Client: Which part of the target's surface does the binder cover? The target is an Actinomycetes hydrolase of the HAD superfamily (subfamily IA, variant 3), and the binder is a 90-residue minibinder.

Target: MCLVRGLVLDFGGVLTDSGSEELLIAVERARREDIRTAILSNADGRWAPPREWGHLFDAVVTSGASGVAKPDAEIYLLTASELGLEPGDCVFVDDLPVNVRGAAAAGMVGVHHTSVETTLQELEILLAIPLRG

Starting binder: MKKKKKVSEKEIEELLKELEKSQEELLEIIEKGEDISEEEIEAKYRAILESFSEIAKILKESGYEEKARDARRKVINFKRRYYILLDKQN

Backbone model:
Amino acid sequence: MCLVRGLVLDFGGVLTDSGSEELLIAVERARREDIRTAILSNADGRWAPPREWGHLFDAVVTSGASGVAKPDAEIYLLTASELGLEPGDCVFVDDLPVNVRGAAAAGMVGVHHTSVETTLQELEILLAIPLRG
Amino acid sequence: MKKKKKVSEKEIEELLKELEKSQEELLEIIEKGEDISEEEIEAKYRAILESFSEIAKILKESGYEEKARDARRKVINFKRRYYILLDKQN
């Protein structure tokens, strides 16, 4: 079975992009379909997303807390482990191509974020869930 | 009862064959390092995803949901191979 069950998102440049409200709605929709969700950010170990997002993510992984950073394979493996998934069951979204390629090398399915619209299109394909409209 | 005007199974199989061909052709272009810009590679990649989305809609509306699931699995595998090959280029 080749069903993707994990959604891992970068924060900077993805969840902070204009129109990111649609990505948060998509995260909520994915969670209703039992997709596990995480933020993976190269950030200080004390960094946390806005409090109002507390219900949207099962894990928040930062380079500061883990001691390793994107695009090192170890941080992607750690993130999948935090979700209780294999890397091959996870999709990773990042605006930096080097980080997307790092995720792919670690076994995840990569999505290069260039706009919210194209990211949602790719996520609909990968998750088989309606995410737009 | 009149025969409904639907996309035939033969037409569907041709659409899927062309989609698979497009996937393999792009992967071969990247793997061989052909003289093509990164912008053109990305454009071809996105056209493949758009084609899948259109075909998947046709398959669901025509009652071929299993074929849609199979095509999705192949596109997901294509995406994994795409980024692995791009990584080797950089």

Consultant: It covers the target helices carrying R101 and E122 to L126, along with the strand from V109 to H112. The binder's second helix faces E122 and I125, while its third runs from A128 across the strand to R101. All the structures and outcomes here come from computation, and none has been measured experimentally. Each trial is compared with the reference, meaning the best design so far.

Client: What does R72Y do in the binder's third helix?

Consultant: It is expected to hurt. The arginine hydrogen-bonds to the target's I125 backbone and rests against A128. Tyrosine touches M1, I125 and A128 but loses that bond, and binder I76 leaves target L126. A rigid ring may suit this helix end less than a flexible polar chain. The starting design remains the reference.

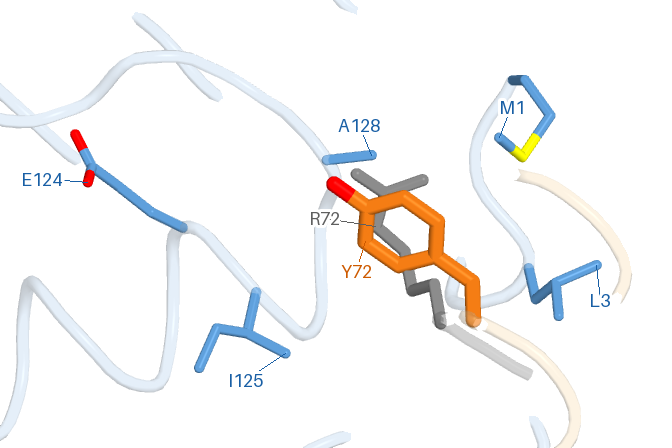
R72Y is shown near target M1, I125 and A128, with the old side chain gray, the new one orange and target residues blue. Here and below, any dashes link polar atoms that lie close in one sampled model; the text follows the consensus of the predictions, so the two can differ.

Client: What about R46L/E50G in the second helix?

Consultant: Predicted binding is reduced, so the pair is dropped. Leucine cannot keep R46's salt bridge to target E122, while position 50 only grazes Q121 either way. Binder Y45 also loses its bond to E122, and L49 and F52 leave I125. The lost charge could be responsible, but so could glycine's tendency to loosen a helix.

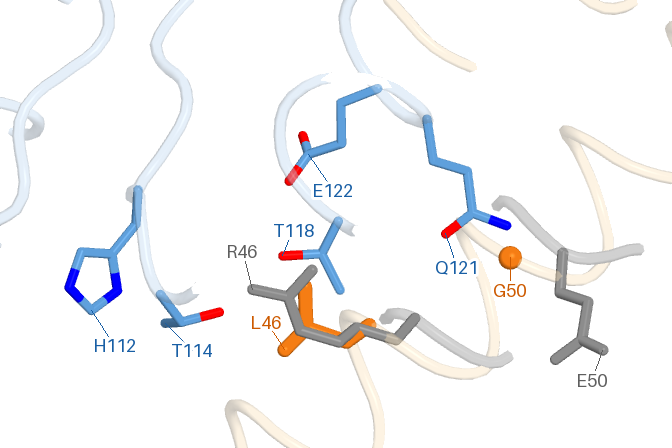
R46L/E50G is shown with target T114, Q121 and E122.

Client: And E50L alone?

Consultant: Predicted binding is essentially unchanged. Like glutamate, leucine merely brushes target Q121, which suggests a peripheral position. Small contact gains elsewhere bring no clear benefit, and E50 stays.

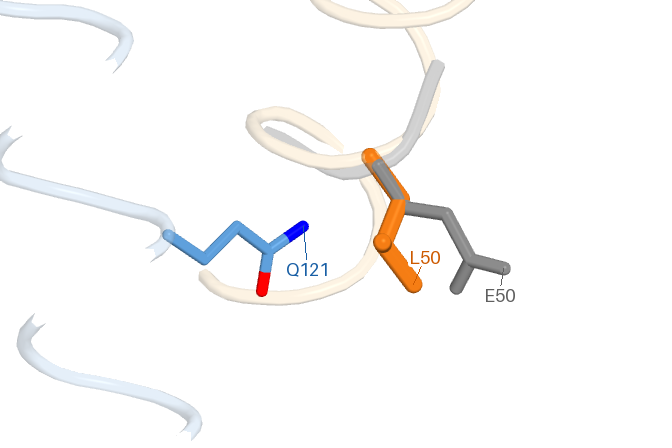
E50L is shown beside target Q121.

Client: How does N90V fare at the binder's tip?

Consultant: It is expected neither to help nor to hurt. Asparagine lies against target R101 and valine hardly reaches it, so this contact seems to matter little. The reference stands.

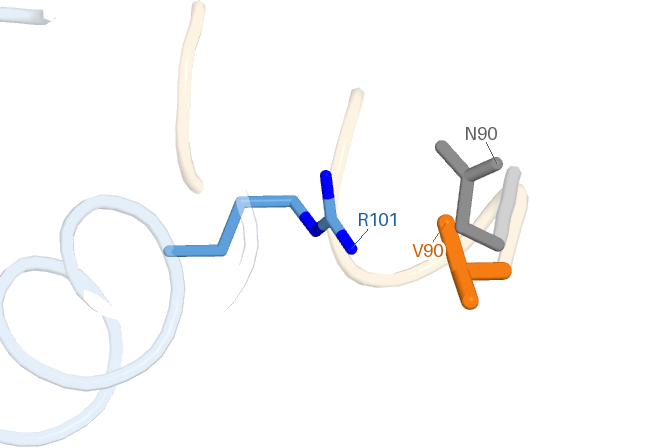
N90V is shown beside target R101.

Client: Does F52Y make a difference?

Consultant: Predicted binding stays about level. Both rings sit against target I125 from the second helix, and the added hydroxyl finds no target partner. F52 is retained.

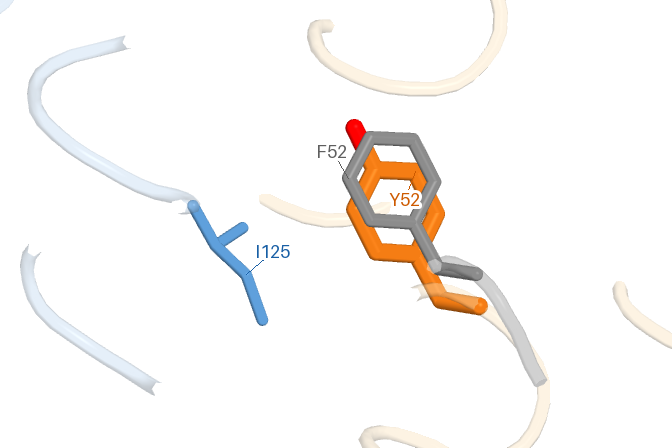
F52Y is shown with target I125.

Client: What happens with Y45H/N90Q?

Consultant: Predicted binding is greatly improved, and this becomes the reference. Y45's hydrogen bond to target E122 gives way to a faint histidine contact, glutamine only skims R101, and binder L49 leaves I125. These losses do not explain the gain, and neither replacement can be credited separately.

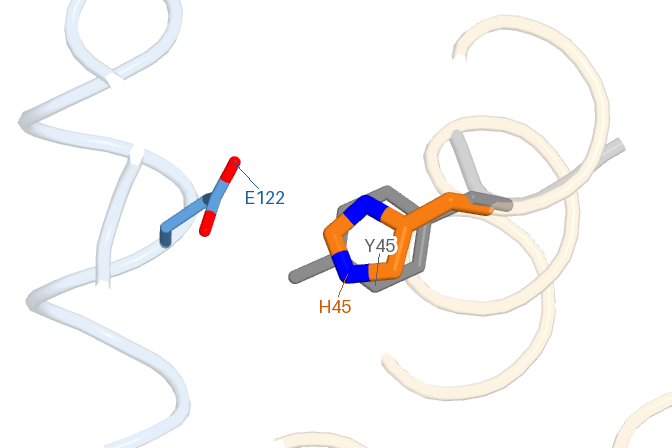
Y45H is shown beside target E122.

Client: What does E42I do on that background?

Consultant: It leaves predicted binding about the same and is not kept. In the reference, this second-helix glutamate hydrogen-bonds to target H112, whereas isoleucine makes no lasting contact. The bond appears dispensable.

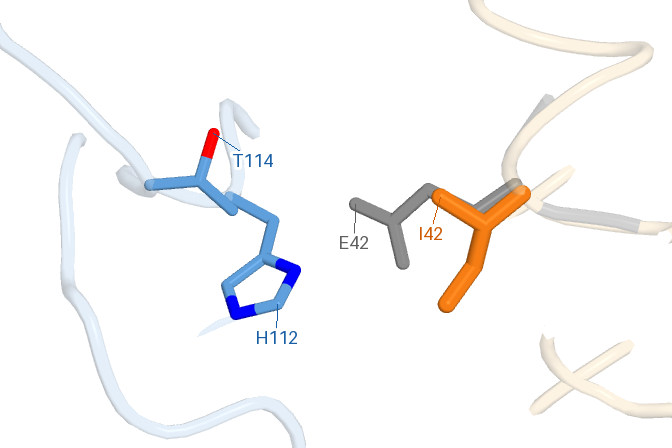
E42I is shown with target H112 and T114.

Client: And F52M/D87H?

Consultant: This pair is expected to help, and it joins the reference. Methionine keeps the contact with target I125. In the third helix, histidine gives up aspartate's salt bridge to R101 but lies against both R101 and A105. Binder L49 regains I125, and Q90 hydrogen-bonds to R101. Better packing may outweigh the lost charge pair, though either replacement could be responsible.

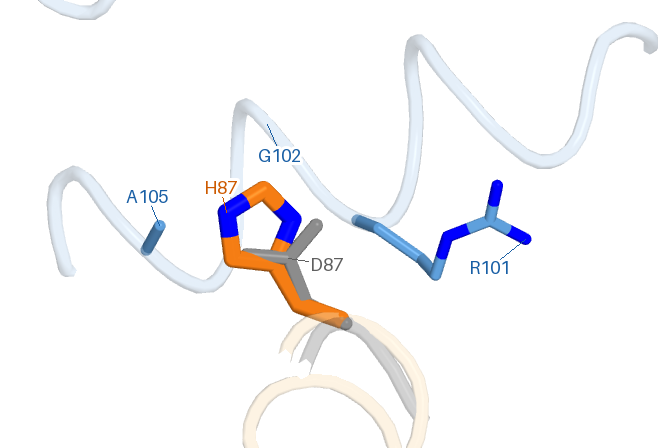
D87H is shown with target R101, G102 and A105.

Client: How about L49K/I84Y?

Consultant: The pair is expected to hurt and is set aside. L49 packs against target E122 and I125, while lysine offers just a salt bridge to E122. In the third helix, I84 rests on A104, which tyrosine scarcely touches. Binder M52 also loses I125. Both replacements sacrifice nonpolar packing, a plausible cost that the new charge pair does not repay.

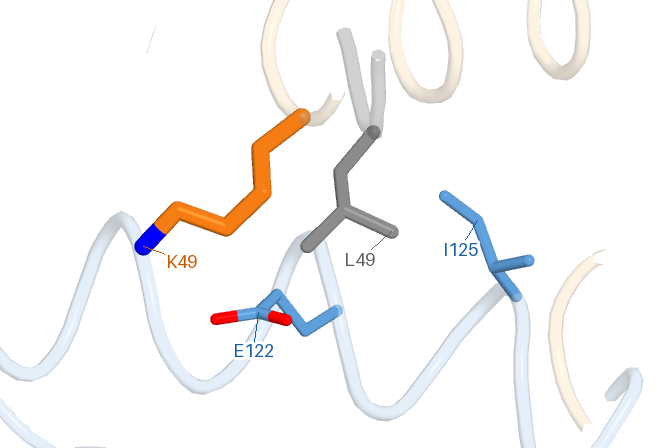
L49K is shown with target E122 and I125.

Client: What comes of H45R/R72V?

Consultant: Predicted binding is sharply reduced, so neither is kept. R45 gains a salt bridge to target E122, but the short valine touches L3 and L126 in place of R72's partners, I125 and A128. Binder R80 also leaves V109. Lost reach at 72 may contribute, although the pair cannot be disentangled.

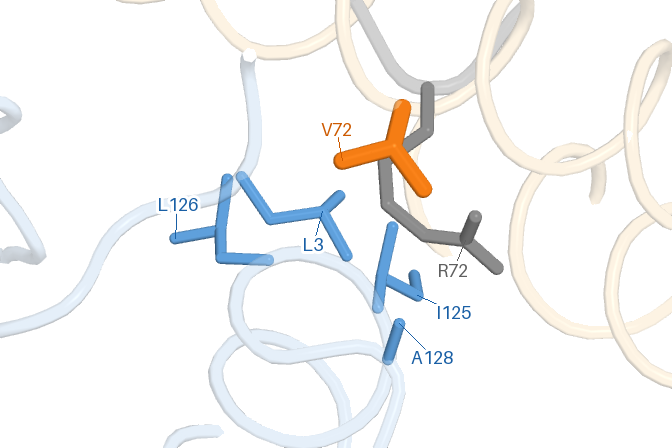
R72V is shown among target L3, I125, L126 and A128.

Client: And Y83I, in the third helix?

Consultant: It is expected to hurt badly. Tyrosine packs against target V100, A104 and G110 and hydrogen-bonds to the H112 backbone. Isoleucine keeps that packing but has no hydroxyl to make the bond, and binder K79 loses its own bond to the G110 backbone. Tyrosine probably anchors the helix to the strand, and it stays.

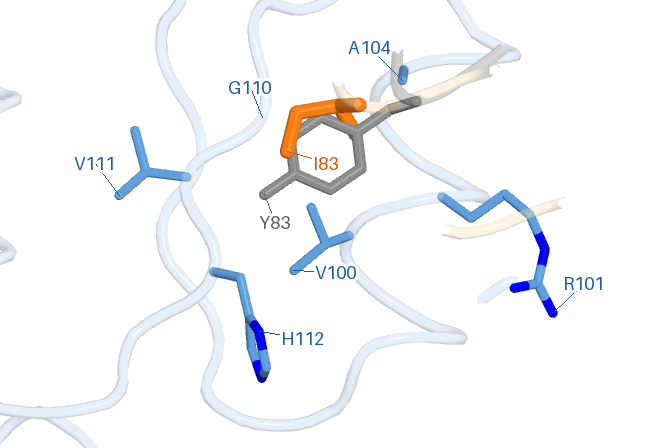
Y83I is shown with target V100, A104, G110 and H112.

Client: What does E42N/M52K give?

Consultant: Predicted binding is greatly reduced, and the pair is discarded. Beforehand, E42 only brushes target H112 and M52 rests on I125. Afterwards the binder has no reliable placement, so new contacts cannot be described. Since position 42 tolerates isoleucine, a charge beside the nonpolar I125 is the likelier cause, but that is an inference.

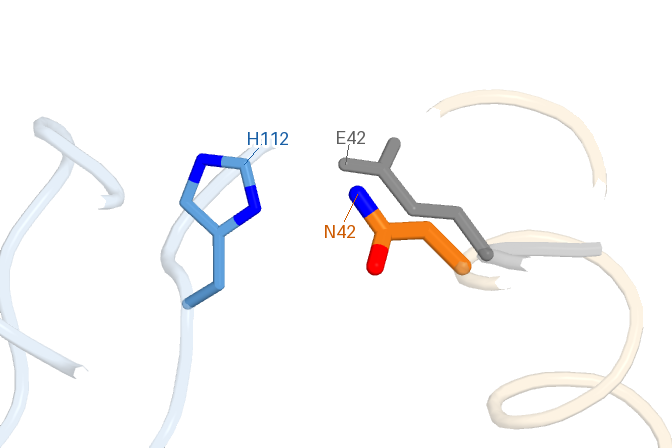
E42N is shown with target H112.

Client: What about R72Q?

Consultant: Predicted binding is practically unchanged. Glutamine trades arginine's packing on target I125 and A128 for contact with L3 and a hydrogen bond to the L126 backbone. A flexible polar chain seems sufficient here, even without a charge. The reference keeps R72.

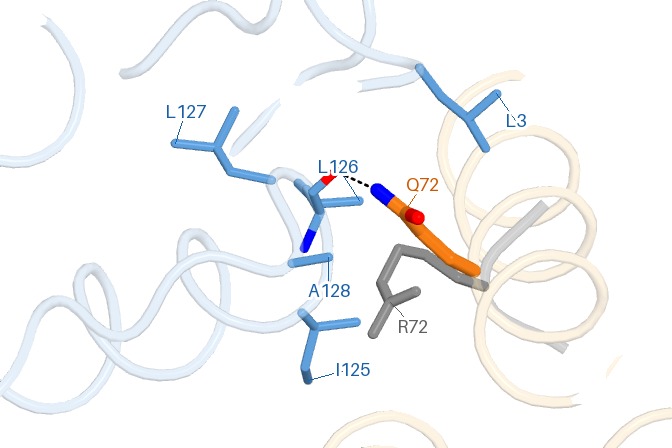
R72Q is shown with target L3, I125, L126 and A128.

Client: And K79Q/L86Y, both in the third helix?

Consultant: Together they are expected to hurt severely, and the reference stands. Glutamine preserves lysine's packing on target V109 and L126 and its bond to the G110 backbone, but the salt bridge to E122 becomes a neutral hydrogen bond. Tyrosine loses L86's contact with R101. Either loss could matter.

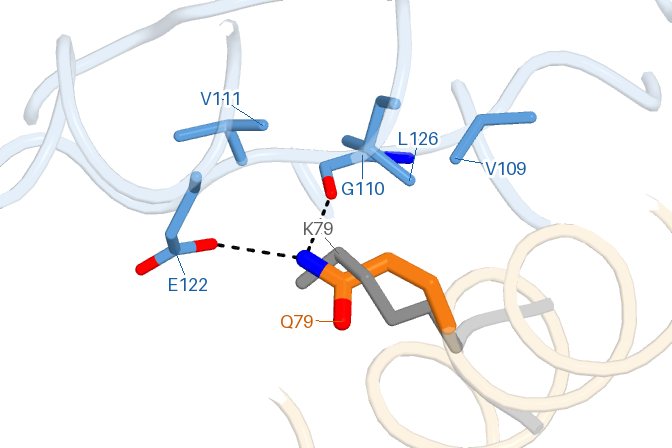
K79Q is shown with target V109, G110, E122 and L126.

Client: How does Y64F/R72H turn out?

Consultant: Predicted binding is much reduced, so the pair is left out. Loop position 64 has no persistent target contact with either ring. H72 keeps target A128 and bonds to the I125 and L126 backbones, yet it loses the packing on I125, as does binder M52. A ring at 72 may again fit poorly, though Y64F could affect the binder's own fold.

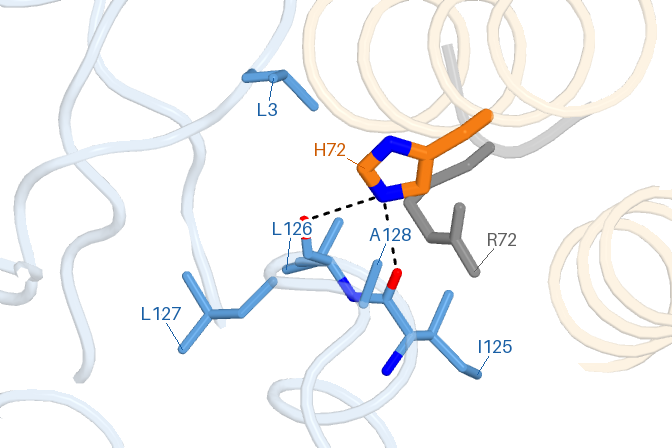
R72H is shown with target I125, L126 and A128.

Client: What does L49M do?

Consultant: Predicted binding is improved, and M49 enters the reference. Methionine touches the same target residues as leucine, E122 and I125, so the contacts alone do not explain the gain. Its unbranched, flexible chain may settle more comfortably against them.

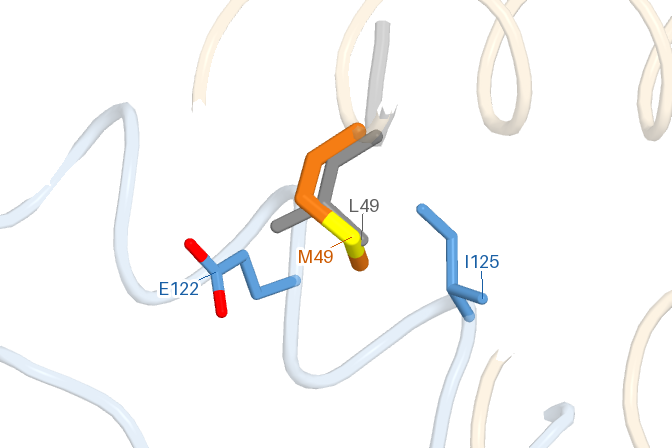
L49M is shown with target E122 and I125.

Client: Which design comes out best overall?

Consultant: The one carrying Y45H/L49M/F52M/D87H/N90Q. Its predicted binding is greatly improved over the start, and its interface is modelled with confidence.

Final binder: MKKKKKVSEKEIEELLKELEKSQEELLEIIEKGEDISEEEIEAKHRAIMESMSEIAKILKESGYEEKARDARRKVINFKRRYYILLHKQQ

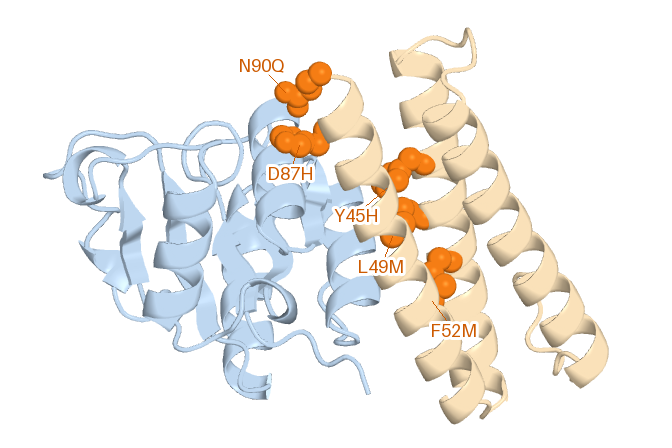
The whole final complex shows the target in pale blue and the binder in pale orange, with side chains that differ from the start as orange spheres.

Client: So what does this target want from a binder?

Consultant: The predictions favor nonpolar packing around target I125, supplied by methionines at binder positions 49 and 52, with the clearer evidence at 49. They favor tyrosine at 83, bonding to the H112 backbone, and a flexible polar residue at 72, either arginine or glutamine.

Less certainly, because the evidence comes from paired replacements, they favor keeping K79 against target E122, and I84, L86 and H87 along the helix bearing R101, A104 and A105. H45 and Q90 likewise succeed as a pair, with no clear structural reason. Positions 42 and 50 appear tolerant.

The predictions argue against removing the tyrosine at 83 or placing one at 72. More tentatively, they disfavor histidine or valine at 72 and lysine at 49 or 52. Adding a salt bridge to E122 is no guarantee of improvement, since predicted binding is reduced in both trials that do so.